The target was an anti-sigma factor antagonist from Streptomycetaceae, or possibly one domain of it. The binder, a nanobody, sat where a strand and its adjoining loop ran alongside an acidic helix.

Target sequence: MVIQGASGYGNGDADGQRFSVSVRPGVETVVVALSGELDHDTAAPLRDALEEAVSSGARRVLADCTGLSFCDSTGLNALLQARLAAEGTGARLELAALQPVVARMFQIAGADEVFRTYESLDEALAQD

Starting nanobody: EVQLVESGGGLVQAGGSLRLSCVASGITKLPSFMAWYRQPPGNERDWVATIGRRTTSYADSVKGRFTVSRDNAKNTLYLQMNSLEPEDTATYYCWDQKNNIWGQGTLVTVSS

A model of the two together, with the target as the first chain:
Amino acid sequence: MVIQGASGYGNGDADGQRFSVSVRPGVETVVVALSGELDHDTAAPLRDALEEAVSSGARRVLADCTGLSFCDSTGLNALLQARLAAEGTGARLELAALQPVVARMFQIAGADEVFRTYESLDEALAQD
Amino acid sequence: EVQLVESGGGLVQAGGSLRLSCVASGITKLPSFMAWYRQPPGNERDWVATIGRRTTSYADSVKGRFTVSRDNAKNTLYLQMNSLEPEDTATYYCWDQKNNIWGQGTLVTVSS
């Protein structure tokens, strides 16, 4: 059976979706790049990508939030559930490059104390 | 002994199309993450596309032009490349994330 590259939940399909996710796997770190507005209507692609990244055997899942312009409680919950799933496999979920408004929402909700965060993707990738 | 062998590269005019194949041997099925990378002459290896069980991802430079797919029955990964540009000239490699194994590469040259 030939499996075409799935266009539904991937890299911000050609239809200009409000939210997209892009996965760049490495041996030790899988980078999951977020773009757009994350809420209850758009969270499914994130959950699929994080589940796949956690199950890949990588020790670290790094969510690159450079393009993440909005995140509500549903989006935050998806990230928290992924962190718990990663811990269950001995891996970790970390965040990089939160935009200021999203970072402030995470601080108010106490999520910055739950997640290891980095100011930039480059800073995060410099960690082993 | 797990091996990845790419094929399908060649010389093509700008605006043309090529389909690359990557056949995996020494395993019974493709792992969940497979990827295409490319190395332009004199440059570092760049990520092109990823395919998982339910996800695909593409570098911005190839979105809308390239499509990754897999045929699990044949243990084969494909890269369909349309609307090729001279900047796509590179040696293209497939990569098995789980085993950290690269293919030997296949050269794509896009002439203007």

Residues were numbered sequentially along each chain, not by an antibody scheme. All structures and binding effects were predictions drawn from modelled interfaces, not measurements. Each mutant was compared with the template, the best design up to that point.

The mutant with asparagine in place of Arg53, in CDR2, showed essentially unchanged predicted binding. A hydrogen bond to target Ser55 disappeared, while the binder's backbone still bonded to target Glu52. The arginine side chain apparently contributed little here, and it was retained.

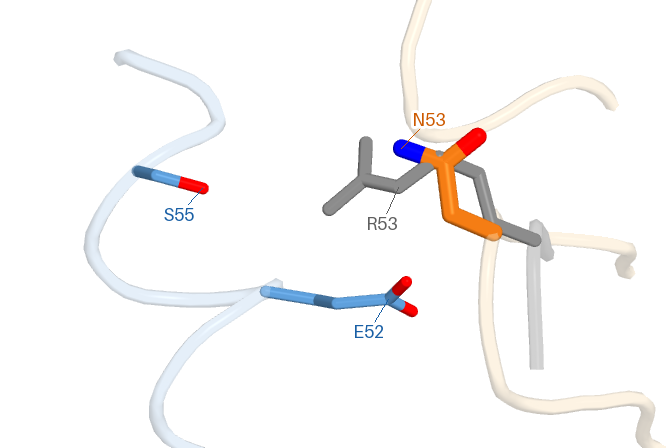
Asparagine in place of Arg53 near target Glu52 and Ser55, with the old side chain gray, the new one orange and target residues blue. Here and below, any dashes link polar atoms that lie close in one sampled model; a bond that most other predictions lack is treated as absent in the text.

For arginine in place of Ser57, also in CDR2, the model expected binding to fall sharply. Serine had rested against target Ser22 and Val23 and hydrogen-bonded to the Val23 backbone. No reliable pose emerged for the mutant, perhaps because a long side chain could not fit so close to the strand.

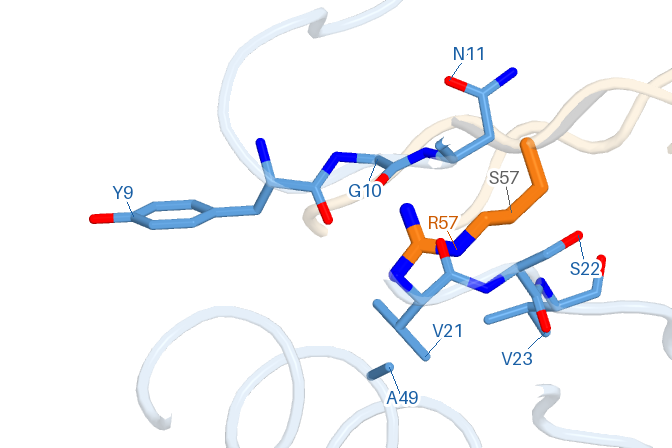
Arginine in place of Ser57, overlaid on the template pose near target Val21, Ser22 and Val23.

Isoleucine in place of Trp95, in CDR3, gave much weaker computed binding. The tryptophan had covered target Pro25, Gly26 and Val27, and the mutant could not be placed with confidence. Hydrophobicity alone seemed a poor substitute for a broad, flat ring.

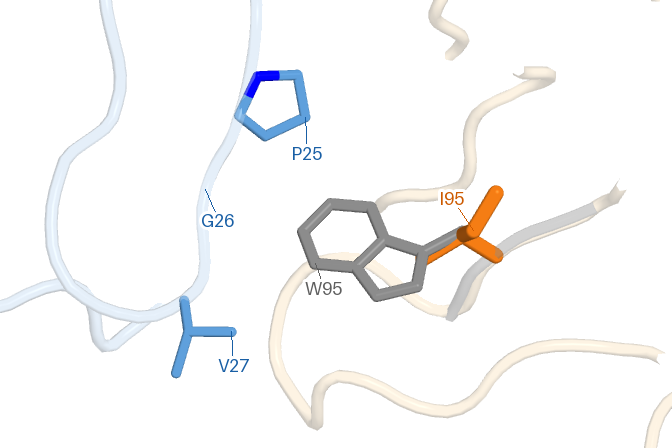
Isoleucine in place of Trp95, overlaid on the template pose near target Pro25, Gly26 and Val27.

With isoleucine in place of Ser57, the predicted affinity declined steeply, and the pose was again uncertain. Isoleucine is uncharged, but it is bulkier than serine and has no hydroxyl to offer the backbone of target Val23.

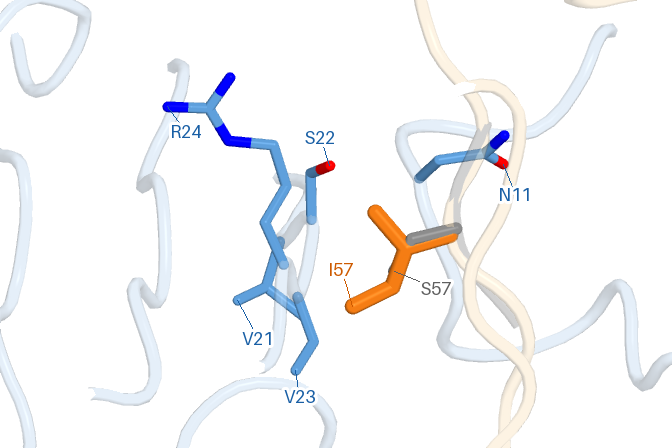
Isoleucine in place of Ser57, overlaid on the template pose near target Ser22, Val23 and Arg24.

With glutamate in place of Ser57, the modelled complex formed less readily. Position 57 still touched target Ser22 and bonded to the Val23 backbone, but the nanobody shifted. Its Thr50 lost a hydrogen bond to that same backbone, and its Phe33 left target Ala53. The longer side chain was apparently accommodated at its neighbors' expense.

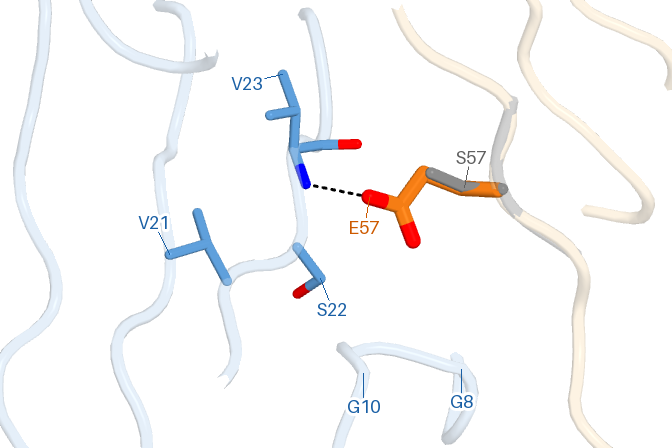
Glutamate in place of Ser57 near target Ser22 and Val23, with the template overlaid on the new pose.

Threonine in place of Trp95 was expected to weaken the complex greatly. No dependable pose was found. Like isoleucine, threonine was probably too small to cover the target from Pro25 to Val27.

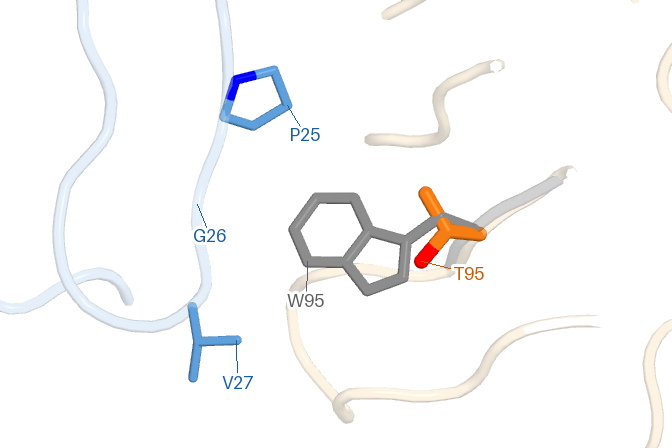
Threonine in place of Trp95, overlaid on the template pose near target Pro25, Gly26 and Val27.

The mutant with isoleucine in place of Thr56, in CDR2, showed about the same predicted binding. Threonine had only grazed target Gly10, whereas isoleucine lay against Gly5. Binder Ser32 and the backbone of Thr55 gained hydrogen bonds to target Glu52, but with no net benefit, so the template stood.

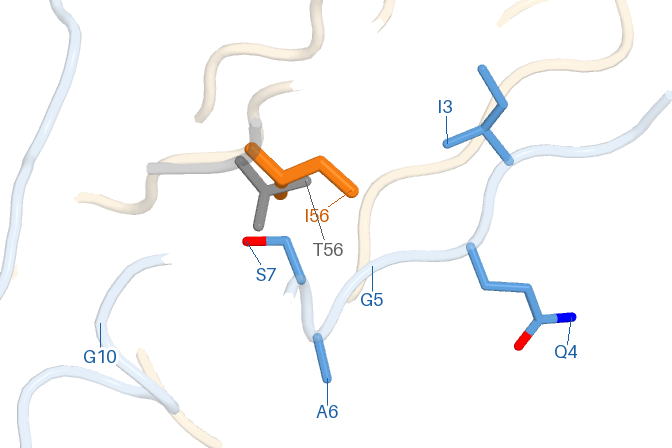
Isoleucine in place of Thr56 near target Gly5 and Gly10.

For leucine in place of Thr55, in CDR2, the model expected a large drop in binding. A hydrogen bond to target Glu52 gave way to packing against Ala49 and Glu52, while binder Phe33 lost touch with target Glu52 and Ala53. Leucine's shape may have disturbed the fit against the helix.

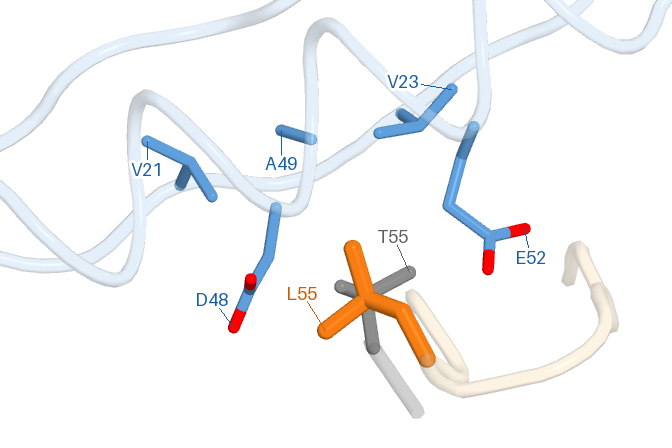
Leucine in place of Thr55 near target Ala49 and Glu52.

Isoleucine in place of Thr55 gave tighter computed binding, and this mutant became the template. It also gave up the hydrogen bond, but packed against target Val23 as well as Asp48 and Glu52, spanning strand and helix. Binder Trp47 gained contact with target Pro25, although Arg54 lost its salt bridge to target Glu51. Unlike leucine, isoleucine branches at the beta carbon as threonine does, so it probably added nonpolar surface in a shape that fitted.

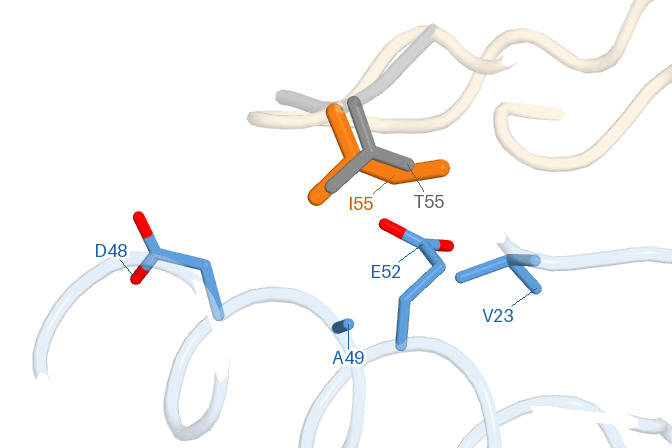
Isoleucine in place of Thr55 near target Val23, Asp48 and Glu52.

With serine in place of Gly52, in CDR2, the predicted affinity declined markedly. Glycine had scarcely reached target Glu52. Serine hydrogen-bonded to it, and binder Arg54 recovered its salt bridge, but Trp47 left target Pro25 and Ile55 left target Asp48. The polar gains apparently did not repay the lost packing.

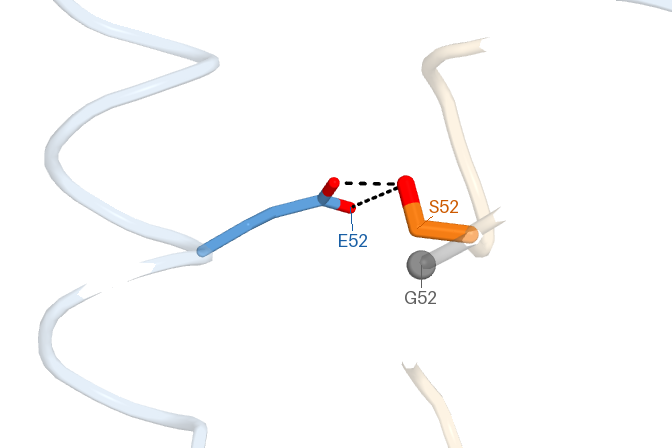
Serine in place of Gly52 near target Glu52.

With isoleucine in place of Gly52, the modelled complex formed more readily, and the mutation was carried forward. The new side chain packed against target Val23 and Glu52. Binder Tyr37 reached target Pro25, while Thr50 moved its packing from Pro25 to Val23. The glycine had seemingly left a gap that suited a nonpolar group better than a hydroxyl.

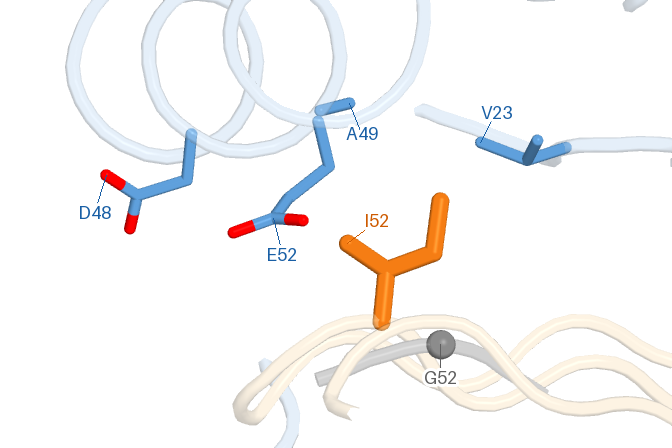
Isoleucine in place of Gly52 near target Val23 and Glu52.

Tyrosine in place of Gln97, in CDR3, was expected to strengthen the complex, and it joined both isoleucines in the template. Glutamine had hydrogen-bonded to the backbone of target Gly26 and touched Ser56. Tyrosine lost that bond but lay against target Pro25, Val30, Ser56 and Ala58, a largely nonpolar patch suited to an aromatic ring. Binder Phe33 also regained target Ala53, and Ile52 reached target Ala49.

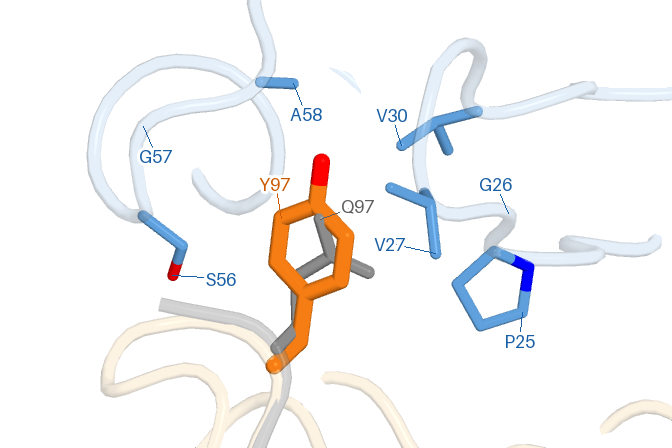
Tyrosine in place of Gln97 near target Pro25, Val30, Ser56 and Ala58.

The mutant with lysine in place of Ser57 showed greatly reduced predicted binding. The nanobody adopted a different pose, with the lysine against target Thr89 instead of Ser22 and Val23. Every replacement tried here was larger than serine, which suggested limited room beside the strand.

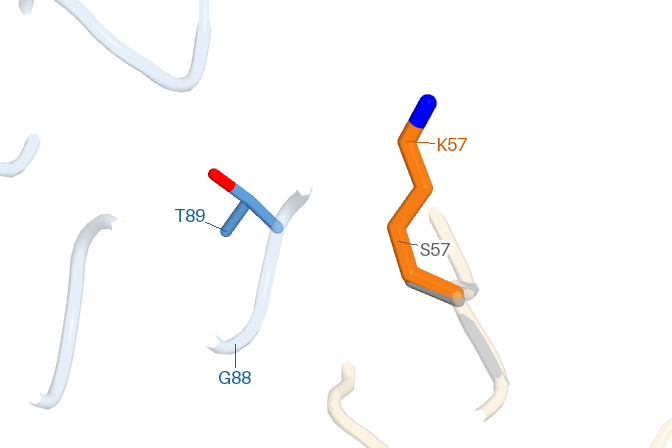
Lysine in place of Ser57 near target Gly88 and Thr89, with the template overlaid on the new pose.

For leucine in place of Phe33, in CDR1, the model expected binding to fall. Phenylalanine had touched target Val23, Pro25, Val30 and Ala53. Leucine kept only Pro25 and added Ser56, while binder Ile52 and Ile55 lost contact with target Ala49 and Pro45, respectively. The smaller side chain probably underfilled the space between strand and helix.

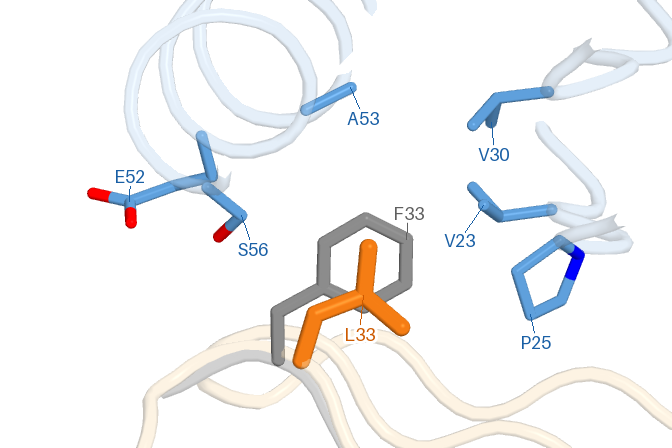
Leucine in place of Phe33 near target Val23, Pro25, Val30, Ala53 and Ser56.

Asparagine in place of Tyr97 gave far weaker computed binding and no trustworthy pose. A short, polar side chain presumably could not cover target Pro25, Val30, Ser56 and Ala58 as the ring had.

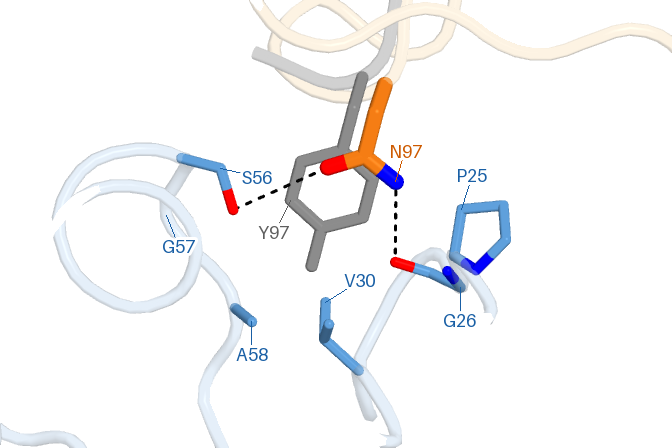
Asparagine in place of Tyr97 near target Pro25, Val30, Ser56 and Ala58.

With glutamine in place of Tyr58, in CDR2, the predicted affinity held roughly steady, and the template was kept. Packing against target Gly12 vanished, but the binder's backbone still bonded to target Asn11, and Arg54 picked up target Tyr9. This ring appeared dispensable.

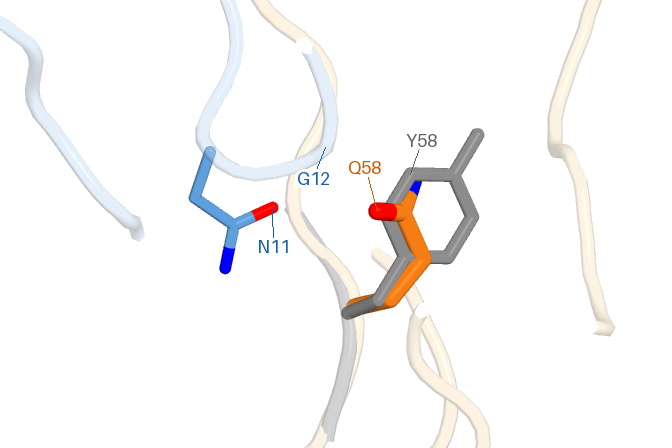
Glutamine in place of Tyr58 near target Asn11 and Gly12.

With glutamate in place of Arg53, the modelled complex formed less readily. In this template, the arginine made salt bridges with target Asp48, Glu51 and Glu52. Glutamate removed them and put a negative charge beside Glu52, and binder Ile52, Thr56 and Ser69 also lost packing. Repulsion was a plausible cause, since neutral asparagine had been tolerated, although in the starting design.

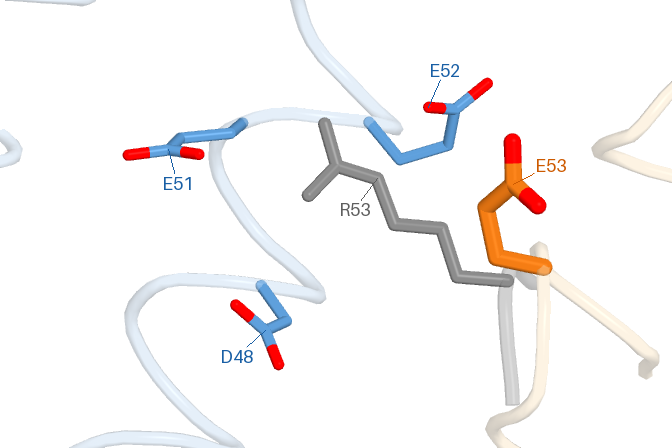
Glutamate in place of Arg53 near target Asp48, Glu51 and Glu52.

The best design carried isoleucine in place of both Gly52 and Thr55, and tyrosine in place of Gln97. Its predicted binding was far better than that of the starting nanobody, and its interface was modelled with confidence.

Final nanobody: EVQLVESGGGLVQAGGSLRLSCVASGITKLPSFMAWYRQPPGNERDWVATIIRRITSYADSVKGRFTVSRDNAKNTLYLQMNSLEPEDTATYYCWDYKNNIWGQGTLVTVSS

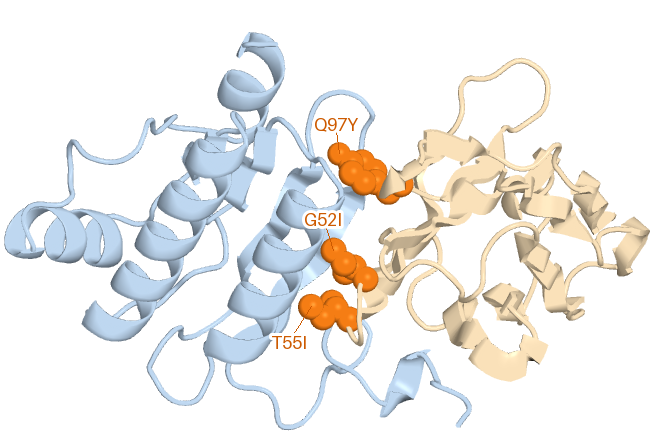
The final complex, with the target pale blue, the binder pale orange and the mutated side chains as orange spheres.

The predictions favored close nonpolar packing around target Val23 and Pro25. On the binder, this meant aromatic side chains at Phe33, Trp95 and Tyr97, all meeting target Pro25, and isoleucines at positions 52 and 55, between the target's strand and helix. They also favored a small serine at binder position 57, bonded to the backbone of target Val23, and no negative charge at position 53, where arginine faced the acidic helix. Binder positions 56 and 58 each tolerated the replacement tried. The predictions argued against shrinking the aromatics at 33, 95 and 97, enlarging residue 57, or placing serine at 52 or leucine at 55. An added hydrogen bond did not, by itself, signal better predicted binding.